Designing a minibinder for tRNA(adenine(34)) deaminase

The target is tRNA(adenine(34)) deaminase from Mollicutes.

Target sequence: MKEFDEILEILIQEAKKALINHDIPVSACIIDQNNNIISLSYNTNQKEKSISNHAEINVVNNVIKKLDNLNLTNYKLISTLEPCQMCYAAISYSKIRDIYYLLDSIKFGITNKYSINDININLVQIKNRKKQEEYHKILNNFFCKKR

Starting binder: SVYEDIAKALEQIPTESPRFRELSREYREAFRNGADPPELGRLLLEIMNAYEEAGGDLYDMHEAIHRQ

In silico complex, binder last:
């Protein structure tokens, strides 16, 4: 129930930064084997209609800029929202094998169309009810206001 | 697979960007030749960048992939 509690709180606060620009409040980070955050970003919508999960792309791009040899096999990516199909495929470049997310993404979530057997990355929904409820309220408030 | 659906979607996305078309061809060829997920992921990141640089909305790519 308390999995990744401190990291999730950081991510939830980071996701709120997207609200300043009226973007969907989503964030992601990459952590090393000791749970140190080496990359952290929020959704930076480049178009008003975009609902893509850019946070995951941003964190991977930030690491690409820092490292000459991108091999994050032993690292983990943590996102507040389930990665989309395109983001999932792009993340493969980093060789990350473990992806964690807090809430399902209904429309473009990778598991909406592809079974676990067709996914070559360990994709796990985080079991942290308190953080799921906290983030759910933020996400619901965003969509209610955008109607 | 998601990689195959991406290859199909890339053929259907309208664009005037020569860079996007070149990268899309490279992705489709790499997929046909059995490239591993990291190589396909690298090409996709370049494709996404090229699409945005040409003024594209990544939402359209999401939709095209989802429809496959």
């Amino acid at each position: 129930m308390k999995e990744f509690d401190e990291i999730l709180e950081i991510l939830i606060q980071e996701a709120k930064k997207a609200l300043i620009n009226h973007d969907i409040p989503v964030s992601a980070c990459i952590i090393d084997q000791n749970n140190n955050i080496i990359s952290l970003s929020y959704n930076t919508n480049q178009k008003e209609k975009s609902i893509s999960n850019h946070a995951e792309i941003n964190v991977v791009n930030n690491v690409i800029k820092k490292l000459d040899n991108l091999n994050l096999t032993n690292y983990k990516l943590i996102s507040t929202l389930e990665p989309c199909q395109m983001c999932y495929a792009a993340i493969s470049y980093s060789k990350i094998r473990d992806i964690y997310y807090l809430l399902d993404s209904i429309k473009f979530g990778i598991t909406n169309k592809y079974s676990i057997n067709d996914i070559n990355i360990n994709l796990v929904q985080i079991k942290n009810r308190k953080k799921q409820e906290e983030y759910h309220k933020i996400l619901n408030n965003f969509f209610c206001k955008k109607r | 697979s998601v990689y195959e659906d991406i290859a199909k979607a890339l053929e259907q996305i309208p664009t005037e960007s020569p860079r996007f078309r070149e990268l899309s061809r490279e992705y489709r060829e790499a997929f046909r030749n059995g490239a591993d997920p990291p190589e396909l992921g690298r090409l996709l990141l370049e494709i996404m960048n090229a699409y945005e640089e040409a003024g594209g909305d990544l939402y359209d790519m999401h939709e095209a992939i989802h429809r496959q």

Nothing here was tested at the bench: all structures and all changes in binding are a model's predictions.

What happens in the first round, when the binder takes Leu44→Phe/Asn49→Pro in its third helix and His62→Gln in its fourth?

Result: predicted binding is stronger, and this design becomes the baseline against which the next round is judged. Gln62 keeps histidine's contacts with the target's Cys84, Met86 and Phe108, gives up Ser52, and adds hydrogen bonds to Gln85 and the Met86 backbone. Phe44 lies against the target's Met86 and Ala89, while position 49 has no lasting contact before or after. The new hydrogen bonds may help, but the three replacements arrive together and none can be singled out.

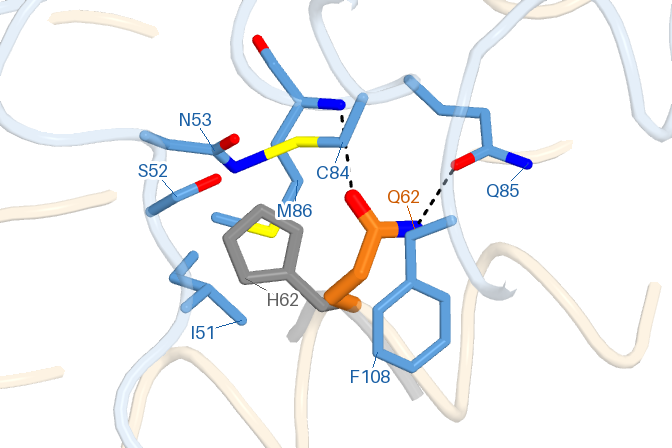
His62→Gln near the target's Cys84, Gln85, Met86 and Phe108, with the old side chain gray, the new one orange and target residues blue. The close-ups each come from a single predicted structure, whose polar contacts are dashed; the text counts only contacts that most of the models share.

What does Pro37→Leu do, early in the binder's third helix?

Result: the model predicts weaker binding, so the baseline stands. Proline only grazes the target's Ser92 and Tyr93, whereas leucine reaches Asn120 and forms a backbone hydrogen bond to Ser92. Elsewhere, binder Gln62 fits less closely against target Gln85. Proline often suits the first turn of a helix, and that may matter more than the added contacts.

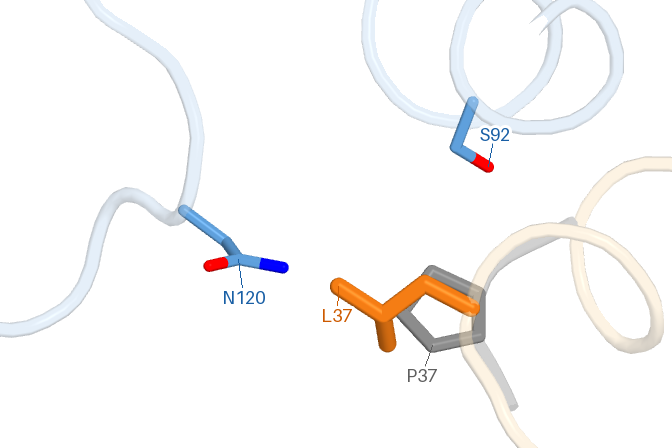
Pro37→Leu with the target's Ser92 and Asn120.

How does Tyr3→Arg/Pro38→Lys/Leu58→Asn fare, spread across three of the binder's helices?

Result: predicted binding is far weaker, and the model cannot place the binder reliably. In the baseline, Tyr3 covers the target's Tyr88 and Ala89 and hydrogen-bonds to Ser92, Pro38 rests against Lys95, and Leu58 meets Ile51. Losing nonpolar surface is a plausible cause, as is putting a lysine near the target's own Lys95.

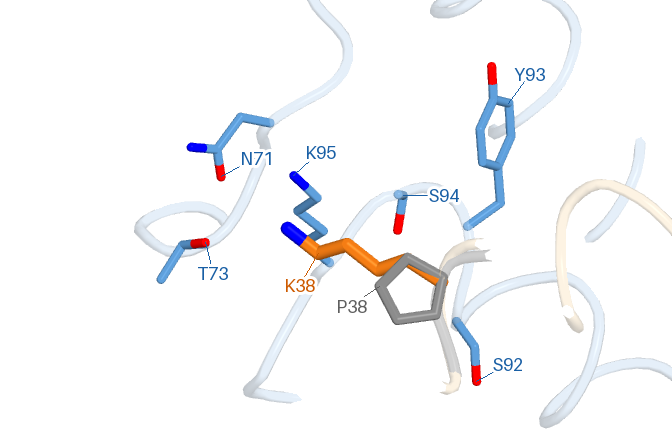
Pro38→Lys, overlaid on the baseline's pose, near the target's Ser92, Tyr93 and Lys95.

What follows from Ser1→Gly/Asp57→Val/Gln62→Leu, at the binder's N-terminus, in a loop and in the fourth helix?

Result: binding is expected to be weaker. Leu62 touches the same target residues as glutamine but has no polar group to keep the hydrogen bonds to Gln85 and Met86. Val57 loses the aspartate's contact with target Lys47, and position 1 stays marginal. Either polar loss could contribute.

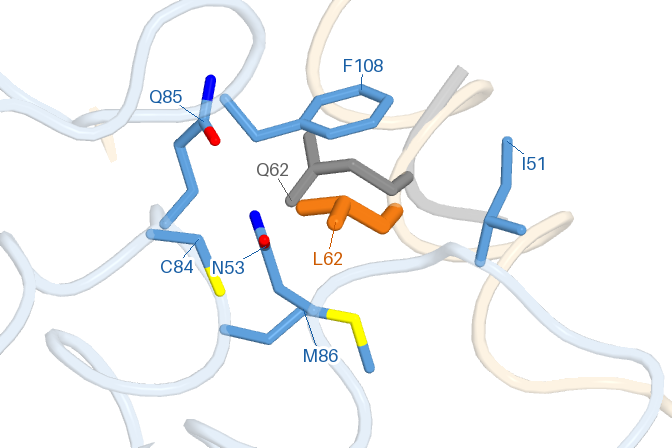
Gln62→Leu among the target's Cys84, Gln85, Met86 and Phe108.

And if the binder's first, third and fourth helices receive Val2→Asn/Leu45→Ile/Ile65→Val?

Result: the computed binding is much weaker, and the binder settles in a different position. Asn2 hydrogen-bonds to the target's Gln85 and Tyr114 but loses valine's contact with Tyr88. Ile45 still meets Ala90 and Tyr93, while the shorter Val65 trades Met86 and Lys113 for Gln85. Binder Tyr59 leaves the target's Ile51, Lys107 and Phe108 for Asn45. New hydrogen bonds apparently do not make up for the rearrangement.

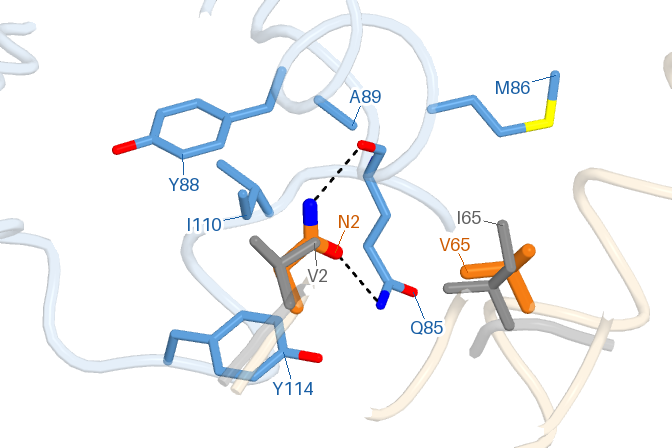
Val2→Asn/Ile65→Val beside the target's Gln85, Met86, Tyr88 and Tyr114.

Where does Gly41→Ala/Gln62→Val/His66→Glu take the binder, with changes in its third and fourth helices?

Result: to far weaker predicted binding, with no dependable model of the complex. Gly41 lies close to the target's Ala89, Ala90, Ser92 and Tyr93, where even a methyl group might crowd. Valine cannot supply the side-chain hydrogen bonds of Gln62, and glutamate removes the His66 ring that met target Phe108 and bonded to Gln85. Any of these could be responsible.

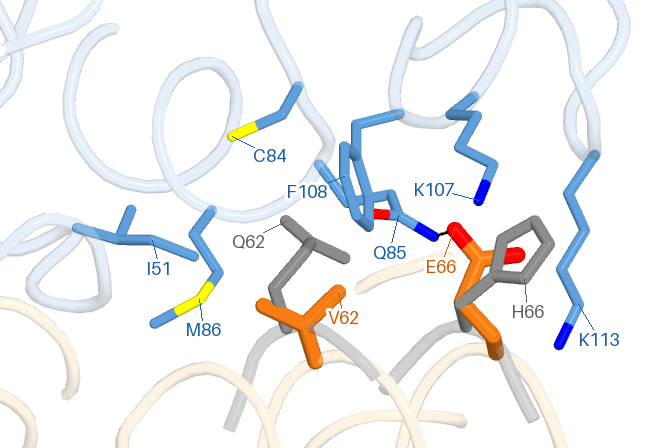
Gln62→Val/His66→Glu near the target's Gln85, Met86, Phe108 and Lys113.

What about Leu58→Gly/Gln62→Met/Ile65→Tyr, all along the binder's fourth helix?

Result: again predicted binding is much weaker, and the binder's placement is uncertain. Glycine removes the side chain that touched target Ile51 and tends to loosen a helix. Methionine lacks the amide of Gln62, and tyrosine may be too bulky where Ile65 met target Met86. Without a trustworthy structure, these remain possibilities.

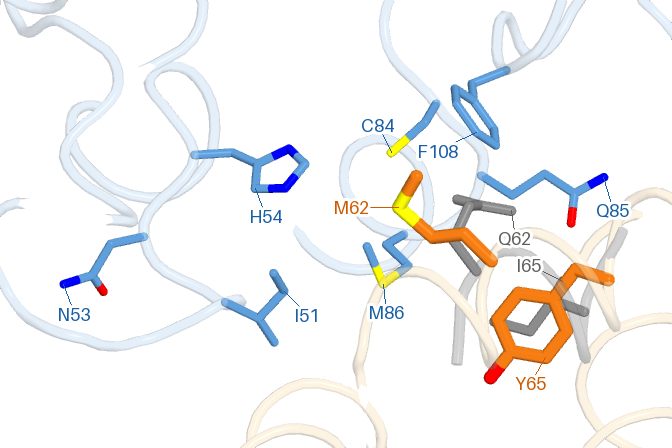
Gln62→Met/Ile65→Tyr with the target's Gln85, Met86 and Phe108.

How does the binder respond to Asp5→Val in its first helix together with Tyr59→Lys/Met61→Phe in its fourth?

Result: the model expects far weaker binding. Val5 touches target Tyr114 but forfeits both the hydrogen bond to it and the salt bridge with Lys113. Tyr59 had spanned the target's Lys49, Ile51 and Phe108 and bonded to Lys107; lysine merely brushes Gln46 and Ile51, perhaps disfavored by the nearby positive charges. Phe61 hardly reaches target Met86, which methionine contacted. All three positions give something up.

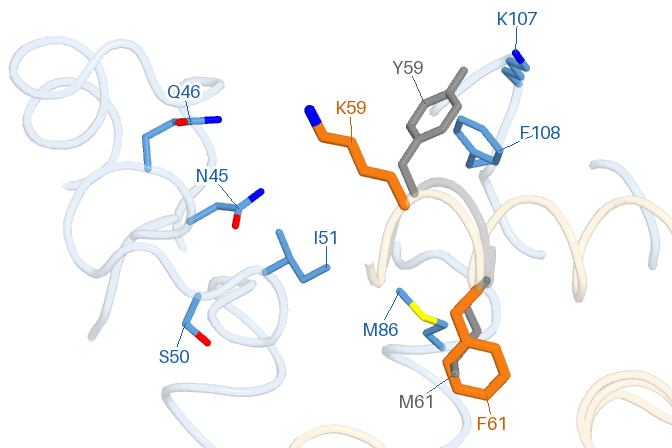
Tyr59→Lys/Met61→Phe near the target's Ile51, Met86, Lys107 and Phe108.

What does Leu58→Lys do alone, at the start of the binder's fourth helix?

Result: it makes predicted binding weaker. Lysine keeps the contact with target Ile51, reaches Asn45 and hydrogen-bonds to His54, and binder Glu52 also joins the interface. But binder Tyr59 loses the target's Ile51 and Lys107, and binder Met48 loses target Ile57. The new polar contacts seem to be worth less than the ones they displace.

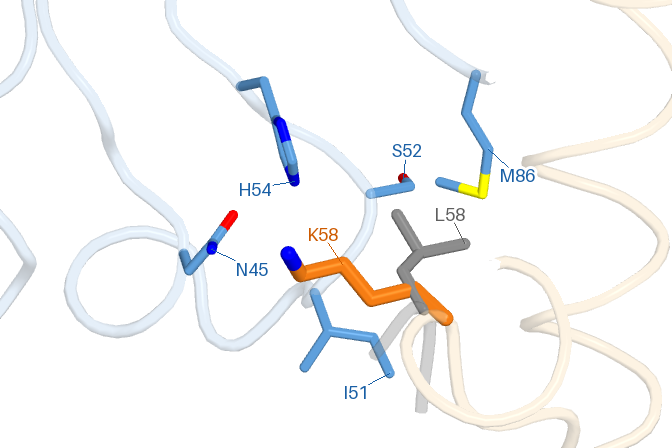
Leu58→Lys beside the target's Asn45, Ile51 and His54.

How much difference does Val2→Ser make, in the binder's first helix?

Result: a large one, toward weaker predicted binding. Valine nestles among the target's Gln85, Tyr88, Ile110 and Tyr114, and serine retains only Tyr114. Binder Tyr3 also loses target Ala89, and binder Gln62 lets go of target Gln85. This single replacement suggests that a small polar side chain underfills a largely hydrophobic pocket, loosening other contacts too.

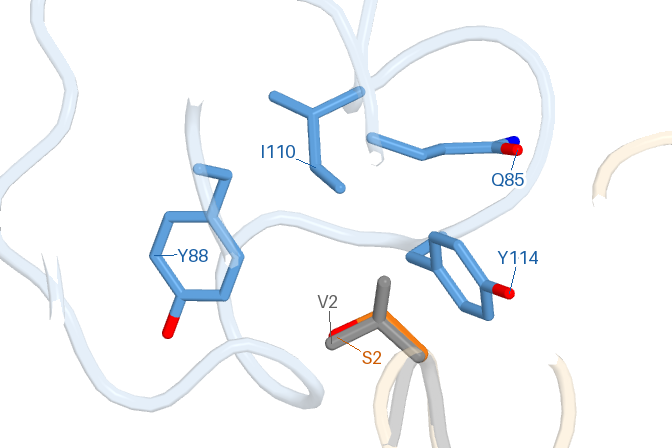
Val2→Ser among the target's Gln85, Tyr88, Ile110 and Tyr114.

What comes of Asp5→Glu/Arg42→Ile/Leu58→Lys, in the binder's first, third and fourth helices?

Result: binding is computed to be far weaker, and no convincing arrangement of the two proteins emerges. Glutamate keeps the charge of Asp5 but changes its reach toward the target's Lys113 and Tyr114, and isoleucine removes the long Arg42 side chain that lay against target Tyr93. Lys58 alone was less damaging, so the other replacements probably add to the cost.

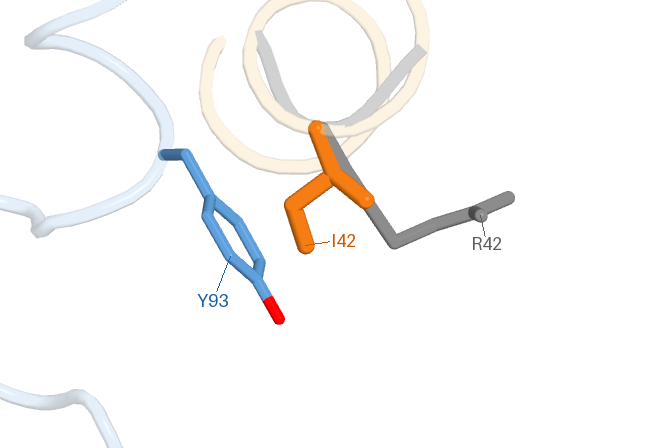
Arg42→Ile, overlaid on the baseline's pose, with the target's Tyr93.

What is the effect of Arg67→Tyr, near the binder's C-terminus?

Result: predicted binding is about the same, and the baseline is retained. Both side chains only skim target Lys113. Elsewhere, binder Tyr59 picks up target Ser50 and binder Gln62 eases away from target Gln85. Position 67 seems too peripheral for this change to matter.

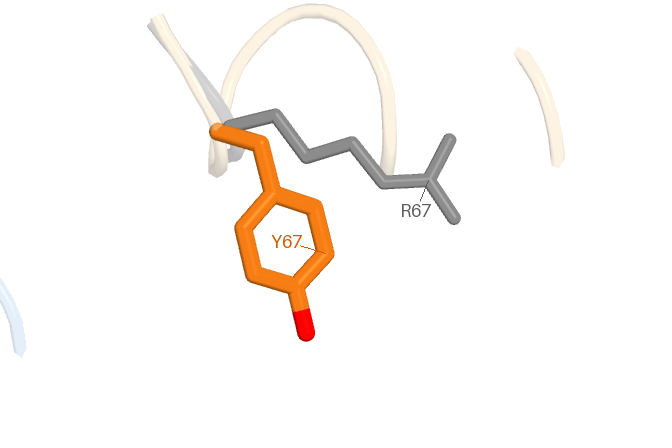
Arg67→Tyr, with no target residue near enough to be drawn.

What happens with Gln62→Trp, in the middle of the binder's fourth helix?

Result: the model predicts stronger binding, and Trp62 joins Phe44 and Pro49 in the new baseline. Tryptophan keeps the contacts with the target's Cys84, Gln85, Met86 and Phe108 and still hydrogen-bonds to Gln85, though no longer to the Met86 backbone. Binder His66 settles against target Lys113, while binder Ile65 loses its backbone bond to that residue and binder Glu63 loses Phe108 and its salt bridge with Lys107. The indole probably outweighs these losses by covering more nonpolar surface while still offering a hydrogen-bond donor.

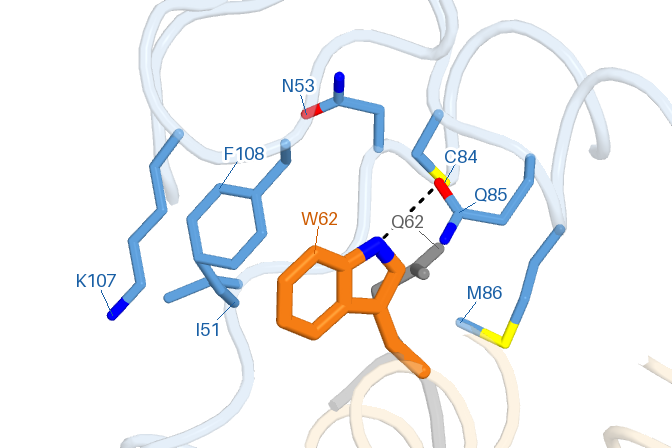
Gln62→Trp among the target's Cys84, Gln85, Met86 and Phe108.

How does Val2→Leu fare in the binder's first helix?

Result: predicted binding is weaker. Leucine keeps valine's contacts with the target's Gln85, Tyr88 and Tyr114 and adds Ala89. However, binder Tyr3 loses target Tyr88, and binder His66 loses its hydrogen bond to Gln85, although Trp62 gains a backbone bond there. With serine also unfavorable, the pocket appears to select for valine's size and shape as well as its hydrophobicity.

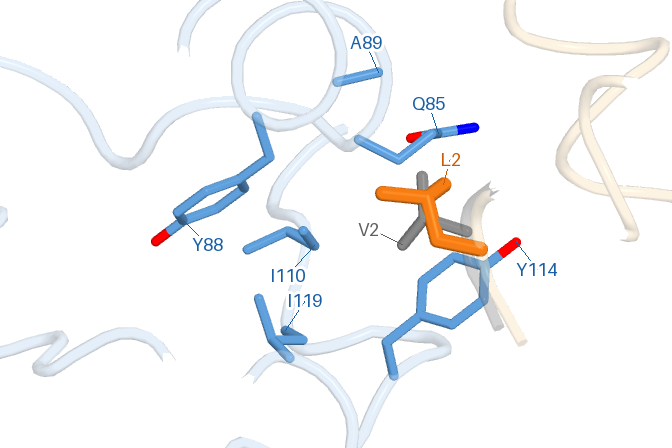
Val2→Leu with the target's Gln85, Tyr88, Ala89 and Tyr114.

What does the fourth-helix replacement Trp62→Val do to the binder?

Result: expected binding becomes far weaker. Valine touches the target's Met86 and Phe108 but loses Cys84 and Gln85, hydrogen bond included. Binder Leu58 gains a contact with Met86 and binder His66 moves toward Phe108, without making up the difference. Reach and a polar group both seem to count here, and valine offers neither.

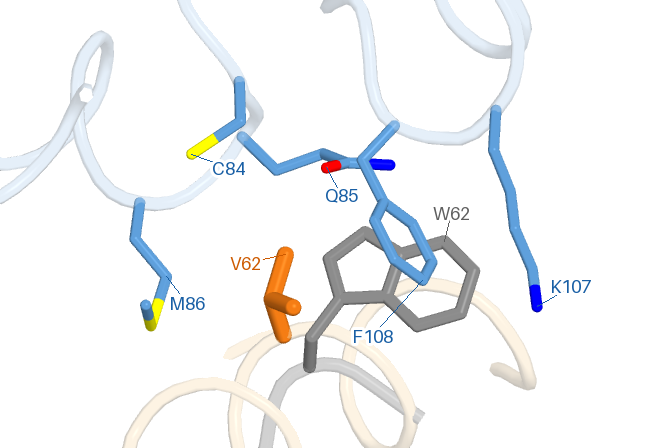
Trp62→Val near the target's Cys84, Gln85, Met86 and Phe108.

And what of Val2→Ile/Trp62→Gln/His66→Gln, in the binder's first and fourth helices?

Result: the prediction is for much weaker binding. Ile2 keeps valine's partners, but binder Tyr3 loses target Tyr88, as it did with Leu2. Gln62 now meets only the target's Met86 and Phe108, while Gln66 preserves the hydrogen bonds to Gln85 and Lys113. Binder Glu63 regains its salt bridge with target Lys107, to little apparent benefit. Undoing the tryptophan likely explains part of the drop; the shares of the other replacements are unknown.

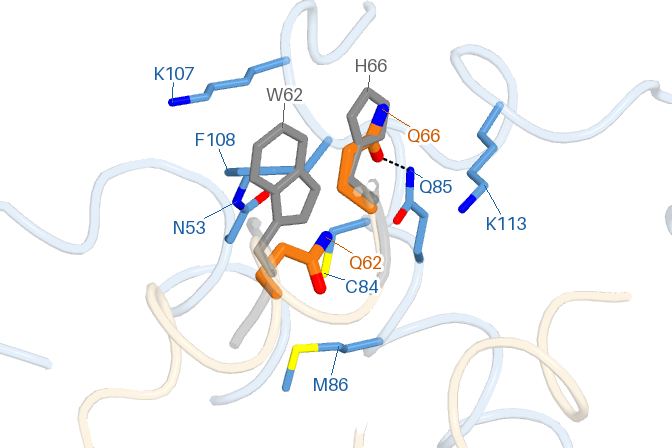
Trp62→Gln/His66→Gln beside the target's Gln85, Met86, Phe108 and Lys113.

What follows when the binder's third and fourth helices take Arg42→Lys/Leu45→Asp/Leu58→Val?

Result: predicted binding is far weaker, and the model finds no placement it trusts. In the baseline, Arg42 lies along target Tyr93, Leu45 against Ala90 and Tyr93, and Leu58 against His54. Putting a charged aspartate on that hydrophobic patch is the likeliest problem, although it is not tested alone.

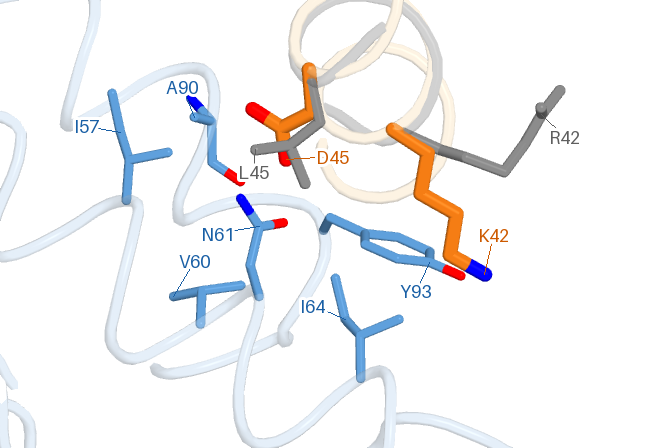
Leu45→Asp/Arg42→Lys, overlaid on the baseline's pose, near the target's Ile57, Ala90 and Tyr93.

What does Asp5→Trp do in the binder's first helix?

Result: the computed binding is much weaker, with the complex too uncertain to read contacts from. In the baseline, Asp5 touches target Tyr114 and hydrogen-bonds to it, near the positive Lys113. Tryptophan removes the carboxylate and adds considerable bulk. Designs with valine or glutamate here also fared poorly, though with other replacements, so the site may prefer a short acidic side chain.

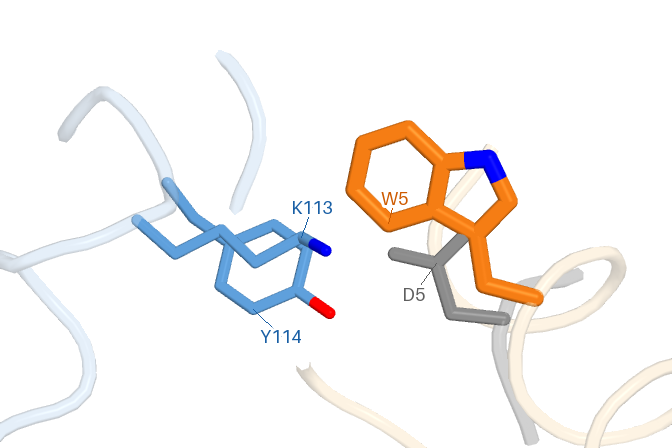
Asp5→Trp, overlaid on the baseline's pose, with the target's Lys113 and Tyr114.

The best design overall is the baseline set in round thirteen, which differs from the start by Leu44→Phe/Asn49→Pro/His62→Trp. Its predicted binding is far stronger than the starting binder's, and its interface is modelled with confidence.

Final binder: SVYEDIAKALEQIPTESPRFRELSREYREAFRNGADPPELGRLFLEIMPAYEEAGGDLYDMWEAIHRQ

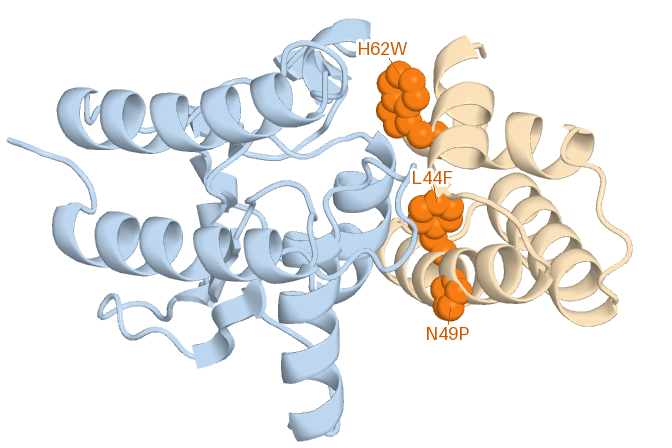
The whole final complex, with the target pale blue, the binder pale orange and the side chains that differ from the start as orange spheres.

So what does this target want from a binder? The predictions favor a large side chain that can donate a hydrogen bond at binder position 62, facing the target's Cys84, Gln85, Met86 and Phe108, and tryptophan does best among those tried. They favor valine at position 2, against the target's Gln85, Tyr88 and Tyr114, and aspartate at position 5, beside Tyr114. Leucine is preferred to lysine at 58, and proline to leucine at 37.

With less direct evidence, they favor keeping the binder's hydrophobic Phe44, Leu45, Met48, Met61 and Ile65 over the target's Ile57, Met86, Ala89, Ala90 and Tyr93. Around these, binder Tyr3, Tyr59 and His66 combine surface contact with hydrogen bonds to the target's Ser92, Lys107 and Gln85, respectively.

The predictions argue against shrinking position 62, making position 2 either polar or larger, adding bulk at position 5, and placing charges on the nonpolar patches. They also discourage accepting a new contact at the expense of the fit of the residues around it.